# Mutating a minibinder against a tRNA-binding domain

The target is the tRNA-binding domain of methionine–tRNA ligase from Methanocaldococcus jannaschii.

Target sequence: YLEKIDLRVGEVVEAEDIPKSKKLLKLMVDLGDEKRQIVSGIKGYYKPEDLVGKKVIVICNLKPAKLCGVLSEGMILAAEDDEGNVSLLTVDKDIKAGSKVR

Starting binder sequence: SEVLRRMRAVTERMKREHPALRNFFQDFYDSFEDLLEIEQGPPDEEIEEEFENLMNHEALMHASFVARNPDAYREFRRRMEELAEAYLRRRSQ

Folding the sequences together gives this model.
């Protein structure tokens, strides 16, 4: 048997640099009934101002973990190609933050 | 520092030997270097926990590449763990 991955639509409501980190951003992600702080290694692919308002796909059932001293309560999903380009997964049509991914 | 210099050397060698994982290797090294620059005399288990957290985070961020190159991933993780442990032993002496 395998654990089920809990995927939900989130909306980035805040984004900022983590001081002294070359790779990590701190995000606040609205999941409808709660907001979570999520640390993501997308600095350099996205600027904080480009993230606010973006719908993202969140893994919600990871154990919380500190990354460079900052607590992260999930992970946003991205695609990476063979050239190292990174693109965040999102929803095609508008849908509420917190919607479950099936 | 000497441990970061050794970790960098391992990172550069692994990037040459396993170019499919070069971004994974570099991302981990950069994040761990940053971690050591903000850590000032913390408990050793905090550094070990953050090492594990960063390694798992980067492996998940690069999951398809790691899954296709499992031996290279395991070798890199092993070598970095050894260097981190050696670093912590020197701090406790």
């Amino acid at each position: 048997y395998l654990e089920k991955i809990d995927l939900r639509v989130g909306e980035v409501v805040e984004a900022e640099d983590i001081p002294k980190s070359k790779k990590l951003l701190k995000l606040m992600v609205d999941l409808g009934d709660e907001k979570r702080q999520i640390v993501s290694g997308i600095k350099g692919y996205y600027k904080p101002e480009d993230l606010v308002g973006k719908k993202v796909i969140v893994i919600c059932n990871l154990k919380p973990a500190k990354l460079c001293g900052v607590l992260s309560e999930g992970m946003i999903l991205a695609a990476e190609d063979d050239e190292g380009n990174v693109s965040l997964l999102t929803v095609d049509k508008d849908i509420k933050a917190g919607s479950k991914v099936r | 520092s000497e441990v970061l210099r050794r970790m960098r050397a391992v990172t550069e060698r692994m990037k040459r030997e396993h170019p499919a994982l070069r971004n994974f290797f570099q991302d981990f090294y950069d994040s761990f270097e940053d971690l050591l620059e903000i850590e000032q005399g913390p408990p050793d288990e905090e550094i070990e926990e953050e090492f594990e957290n960063l390694m798992n985070h980067e492996a998940l961020m690069h999951a398809s590449f790691v899954a296709r190159n499992p031996d290279a991933y395991r070798e890199f993780r092993r070598r970095m763990e050894e260097l981190a442990e050696a670093y912590l032993r020197r701090r406790s002496q």

All structures and changes in binding described here are computational predictions, and none has been checked by experiment.

## Mutant 1

Q: What does E50L do to the starting binder?

A: E50L is predicted to bind more weakly. In binder helix 3, E50 rests against target K66 and C68 and hydrogen-bonds to the backbone of C68 and G69. Leucine's side chain cannot make those bonds, a likely cause, though the mutant cannot be placed reliably.

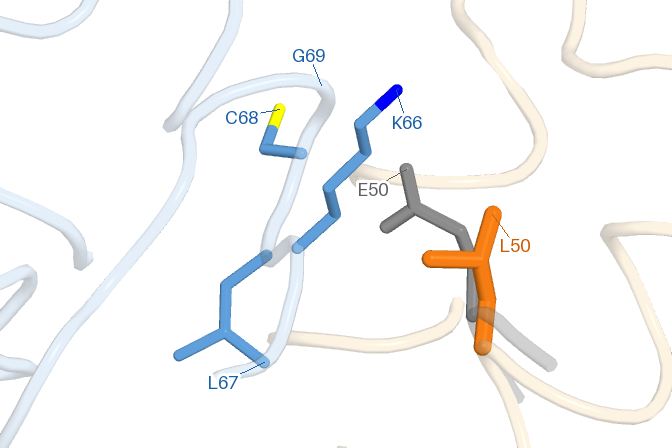
E50L near target K66, C68 and G69, with the old side chain gray, the new one orange and target residues blue. Each close-up shows one of several predicted models, with close polar atoms joined by dashes; some don't hold up in repeat predictions, and the text doesn't count them.

## Mutant 2

Q: How does D34L+H57Q+F65D fare?

A: The modelled interaction gets much weaker, and no dependable pose emerges. Leucine cannot keep binder D34's salt bridge to target K22, glutamine replaces a ring lying against target L67 and M75, and aspartate would face the acidic target E80 and D82. Any of these could contribute.

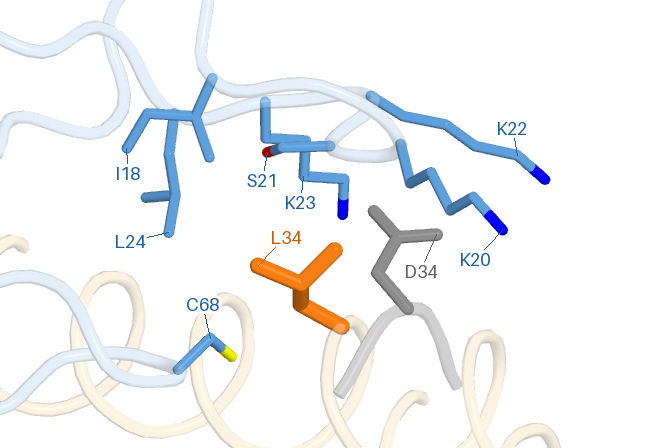
D34L beside target K20, S21 and K22.

## Mutant 3

Q: What happens with three large aromatics, D30W+E50F+H57W?

A: By the model, this mutant is less likely to bind. Its placement is uncertain, but the rings cannot reproduce binder D30's salt bridge to target K23 or E50's bonds to the target backbone. Tryptophan may also crowd the space binder H57 occupies.

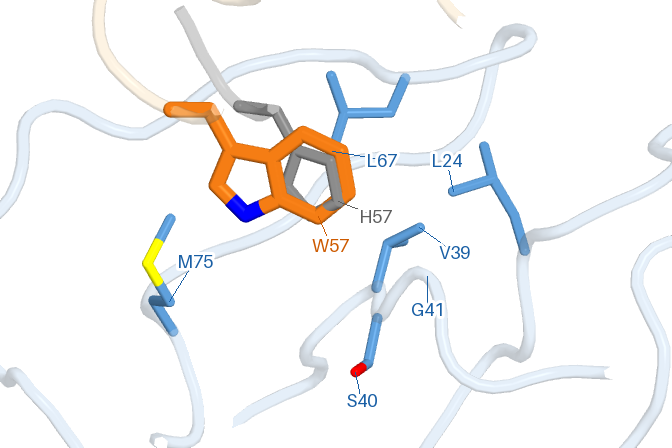
H57W among target S40, G41, L67 and M75.

## Mutant 4

Q: What is the effect of D34A+F65Q+A86P?

A: The combination is computed to be favorable and becomes the best design so far. Binder A34 still touches target K20 and S21. Salt bridges to target K22 vanish from binder positions 33 and 34, but D30 forms one instead, and binder E37 reaches target K20.

Binder Q65 gives up phenylalanine's contacts with target E80 and D82, though a polar group may suit that acidic neighborhood better. Position 86, in binder helix 4, makes no lasting contact before or after. No single mutation can take the credit.

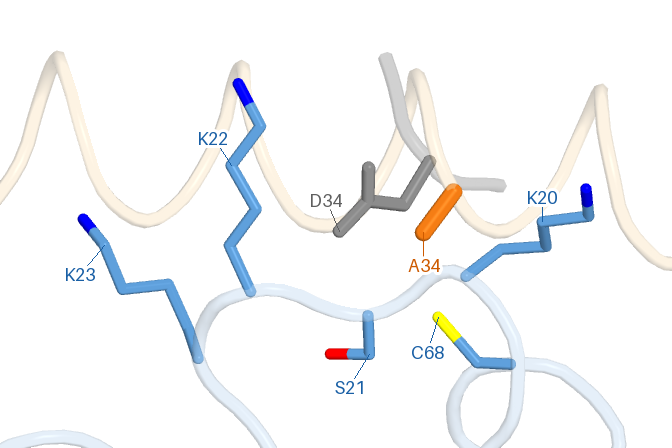
D34A next to target K20, S21 and K22.

## Mutant 5

Q: What does adding E58Y do?

A: E58Y is predicted to bind much more tightly and is carried forward. The glutamate in binder helix 3 has no steady partner, whereas tyrosine lies against target G41. Binder M61 also gains contact with target G41 and Y45, and binder D30 with target K22, while E37 leaves target K20. Glycine has no side chain to cover its backbone, so a flat ring plausibly fits there better than a charged carboxylate.

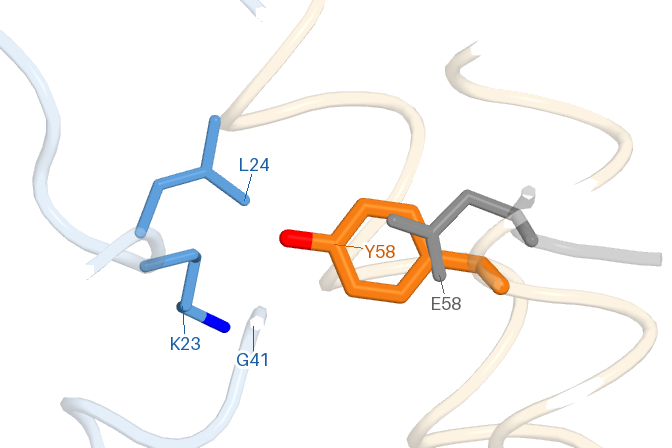
E58Y with target K23, L24 and G41.

## Mutant 6

Q: How does L35N, in binder helix 2, change things?

A: The modelled interaction becomes far weaker. Leucine packs against target C68, while asparagine hydrogen-bonds to the backbone of target K66 and G69. The binder shifts and finds other contacts, but its R22 loses target E83, and its N23 loses target Y45 and E80. The new bonds apparently do not repay the loss of a hydrophobic contact and the original alignment.

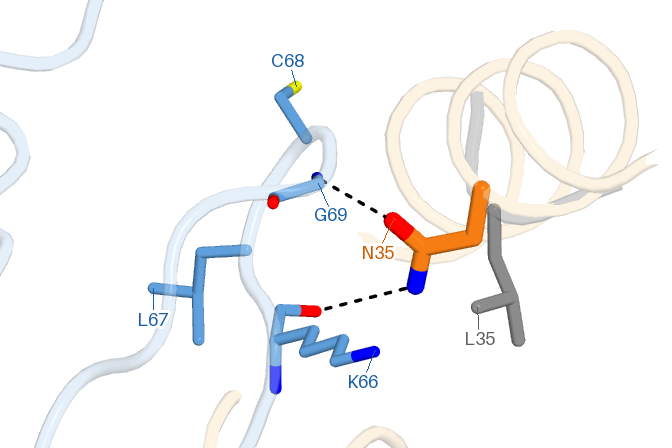
L35N near target K66, C68 and G69, with the old binder laid onto the new pose.

## Mutant 7

Q: What comes of L35F+E50I+H57N?

A: It is computed to be strongly unfavorable, with no trustworthy pose. In the best design so far, H57 nestles against target S40, L67 and M75 and bonds to the G41 backbone. Asparagine may be too small to do both jobs. Isoleucine also lacks binder E50's hydrogen-bonding group, and phenylalanine may crowd target C68.

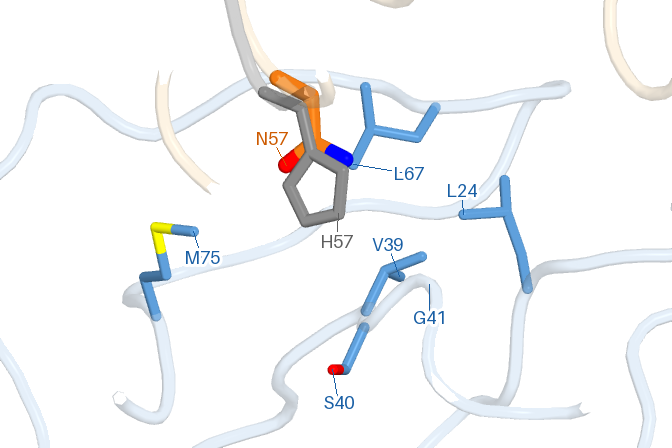
H57N amid target S40, G41, L67 and M75.

## Mutant 8

Q: Where does D27Q+S31I+E50Y lead?

A: The model makes this mutant far less likely to bind and leaves its position unclear. Binder D27 pairs with target K23 and hydrogen-bonds to target Y45, and neutral glutamine cannot keep the salt bridge. Binder S31 only grazes target K23, L24 and C68, but isoleucine may not fit there. Losing binder E50's carboxylate could matter too.

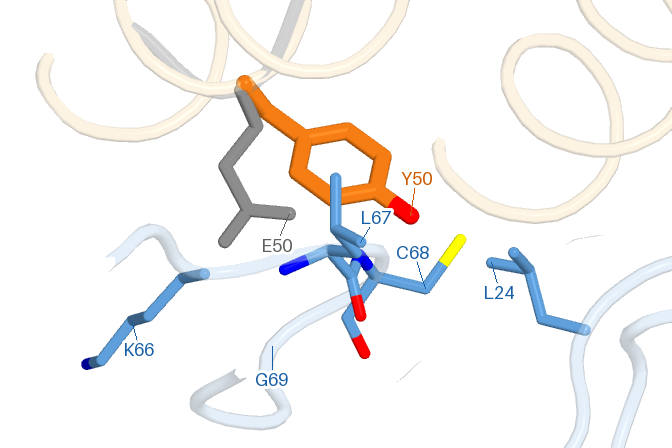
E50Y by target K66, C68 and G69, overlaid on the earlier design's pose.

## Mutant 9

Q: How does Q26N+A34D+Y58F compare?

A: Predicted binding is essentially unchanged, and the mutations are not kept. Binder D34 and E33 regain salt bridges to target K22 as D30 loses its own. Binder position 26 only brushes target K23 either way. Binder F58 covers target G41 and L24, suggesting that the ring matters more than tyrosine's hydroxyl, although opposing effects could be cancelling.

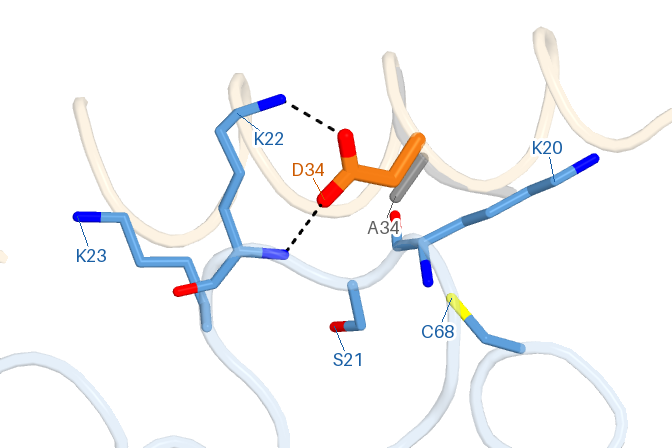
A34D alongside target K20, S21 and K22.

## Mutant 10

Q: What follows from E33D+H57R+L60I?

A: This mutant is predicted to bind much more weakly. Binder R57 keeps target L67 but trades S40, G41 and M75 for L62 and backbone bonds to K63 and G74. Binder I60 still meets target M75, while position 33 loses its faint contact with target K22 and binder D30 loses its bridge to that lysine. Vacating histidine's niche is a plausible cause, but is not tested alone here.

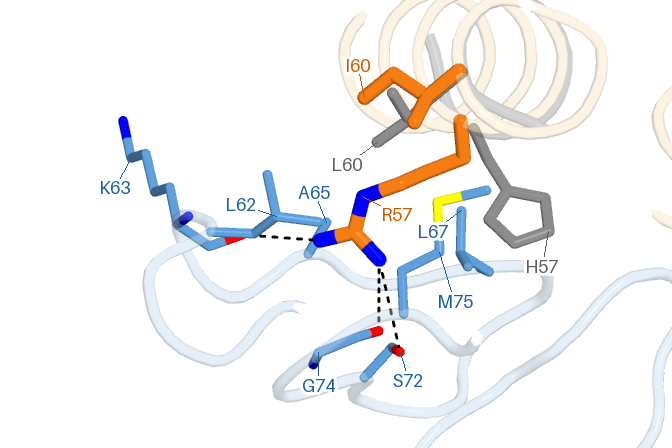
H57R and L60I with target L62, K63, L67, G74 and M75.

## Mutant 11

Q: What does N53W+L54Y+H57T do in binder helix 3?

A: The modelled interaction weakens greatly, and the pose is unresolved. Binder N53 touches target A65 and bonds to the K66 backbone, while binder L54 meets target L67. Larger rings may not fit against this target strand, and threonine probably cannot span histidine's contacts.

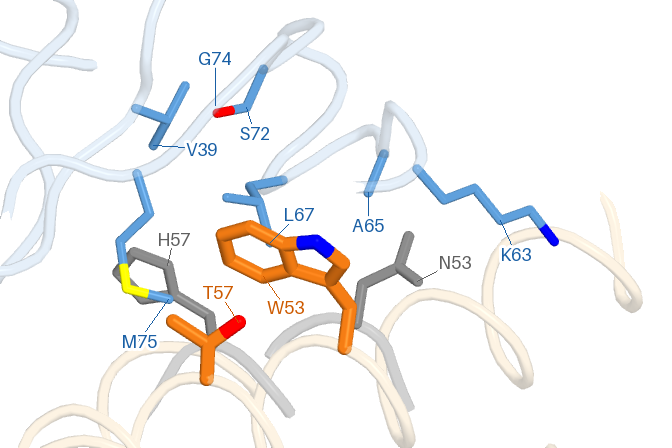
N53W and H57T near target A65, L67 and M75.

## Mutant 12

Q: How does A34D+P42D+R74L turn out?

A: It is predicted to bind more tightly and becomes the best design so far. Where alanine touches only target S21, binder D34 lies along K20, S21 and K22, engaging both the backbone and the charge of K22. Binder E33 replaces D30 in bridging to that lysine.

Much the same rearrangement brings no net gain in mutant 9, so contacts do not fully explain this result. Binder D42, in a loop, and L74, in helix 4, have no steady target partners but might act indirectly.

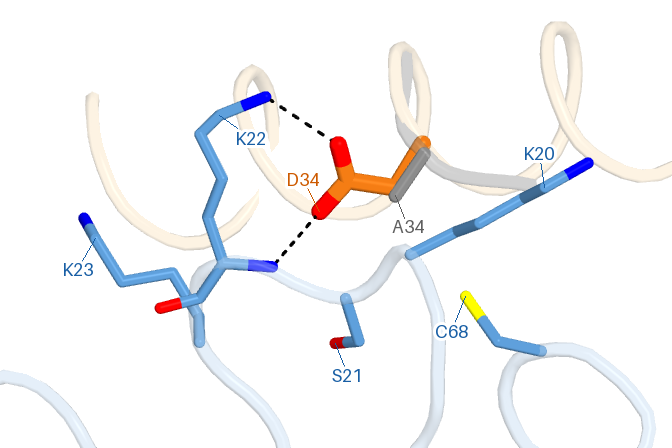
A34D facing target K20, S21 and K22.

## Mutant 13

Q: What about N23A+S31Y+I38Q, all in binder helix 2?

A: The set is computed to be highly unfavorable and yields no reliable complex. Alanine cannot reproduce binder N23's contact with target Y45 or its hydrogen bonds to target E80 and the G84 backbone. Glutamine puts a polar group where binder I38 meets target K20 and C68, and tyrosine may overfill binder position 31.

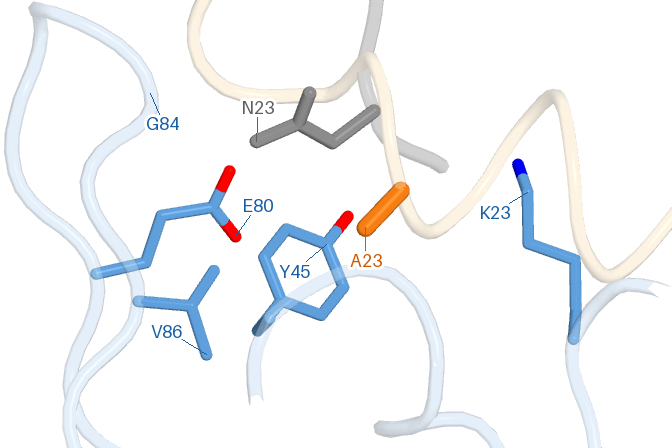
N23A near target Y45, E80 and G84, overlaid on the earlier design's pose.

## Mutant 14

Q: How does the binder respond to R22G+D30K+L35F?

A: It is much less likely to bind, by the model, and its orientation is uncertain. D30K would put a positive charge beside target K22 and K23, where repulsion is expected. Glycine removes the binder arginine that bonds to the target E83 backbone and may loosen helix 2. Phenylalanine again adds bulk at target C68.

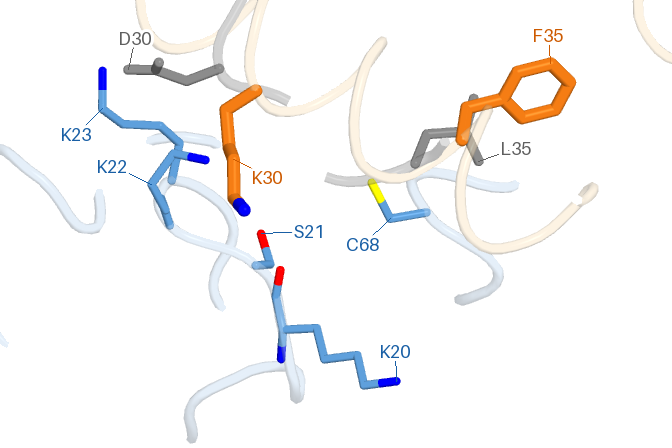
D30K and L35F with target K22, K23 and C68, overlaid on the earlier design's pose.

## Mutant 15

Q: What results from D30E+L60V+H62N?

A: Predicted binding is far weaker, with no firm pose to show why. Glutamate keeps the charge facing target K23 but is longer, valine has less reach toward target M75, and asparagine may miss binder H62's hydrogen bond to target E80. Side-chain length may matter even when the chemistry is similar.

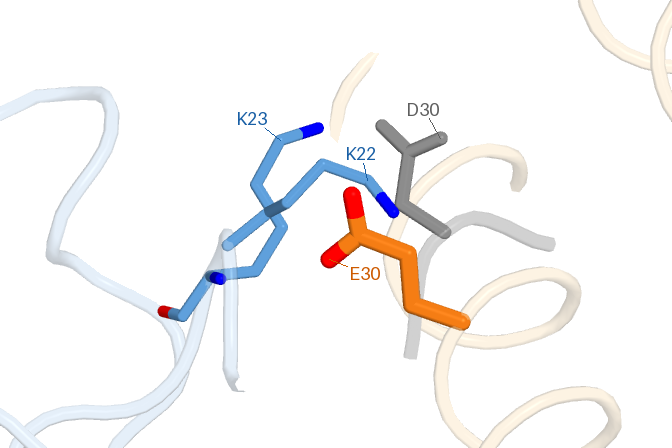
D30E beside target K22 and K23, overlaid on the earlier design's pose.

## Mutant 16

Q: How does Y58I+L60V+H62R perform?

A: The modelled interaction gets much weaker, and the binder cannot be positioned with confidence. Isoleucine removes the ring over target G41, and it and valine are both β-branched, which tends to suit helices less well. Arginine could pair with target E80 but may be too long for binder H62's place.

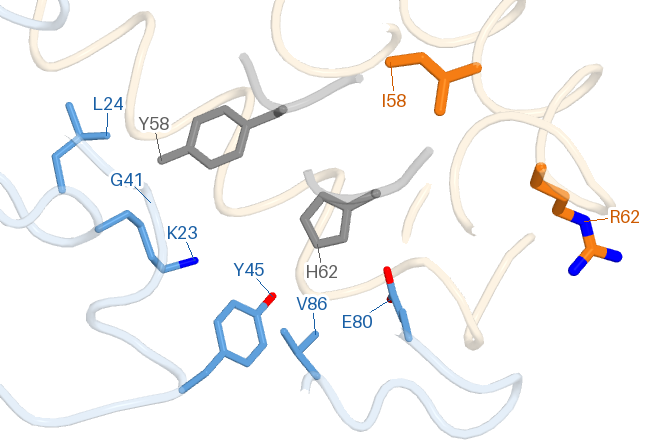
H62R and Y58I near target G41, Y45 and E80, overlaid on the earlier design's pose.

## Mutant 17

Q: What does H57M do on its own?

A: H57M is computed to be strongly unfavorable. The pose moves, and methionine keeps none of histidine's contacts with target S40, G41, L67 and M75. Binder I38 also loses target C68, and binder M61 loses target I42. Hydrophobicity alone seems insufficient where histidine supplies both a compact ring and a hydrogen bond.

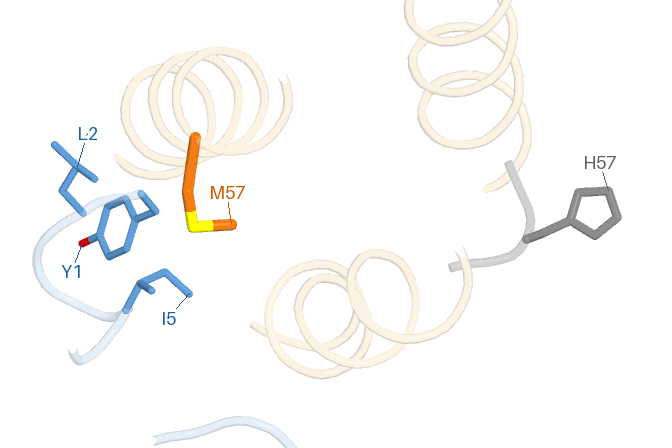
H57M with target Y1, L2 and I5, the old binder laid onto the new pose.

## What this target wants from a binder

The overall best is mutant 12, which differs from the start by P42D+E58Y+F65Q+R74L+A86P. It is predicted to bind far more tightly than the start, through a confidently modelled interface.

Final sequence: SEVLRRMRAVTERMKREHPALRNFFQDFYDSFEDLLEIEQGDPDEEIEEEFENLMNHYALMHASQVARNPDAYLEFRRRMEELAEPYLRRRSQ

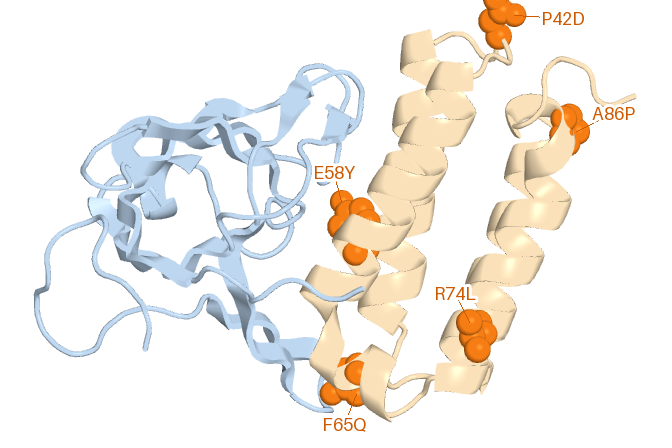
The final complex, with the target pale blue, the binder pale orange and side chains that differ from the start as orange spheres.

On binder helix 2, the predictions favor acidic D27, D30 and E33 facing target K22 and K23, with leucine at 35 against target C68. Binder D34 joins the acidic group, although alanine is tolerated there in combination. Polar N23 links the helix to target E80 and G84.

On binder helix 3, single mutations support glutamate at 50 for bonds to the target backbone, histidine at 57 beside target L67 and M75, and an aromatic ring at 58 over target G41. The final model also uses hydrophobic binder L54, L60 and M61 around target L67 and M75, and binder N53 at the target K66 backbone. Binder H62, Q65 and R68 offer polar or basic groups to target E80 and D82.

The predictions disfavor L35N, E50L and H57M individually, and every mutant that replaces binder L35, E50 or H57 does worse. Added bulk at binder positions 31, 53 or 54, a positive charge at 30 and β-branching at 60 also look best avoided, though that evidence comes only from combined mutations.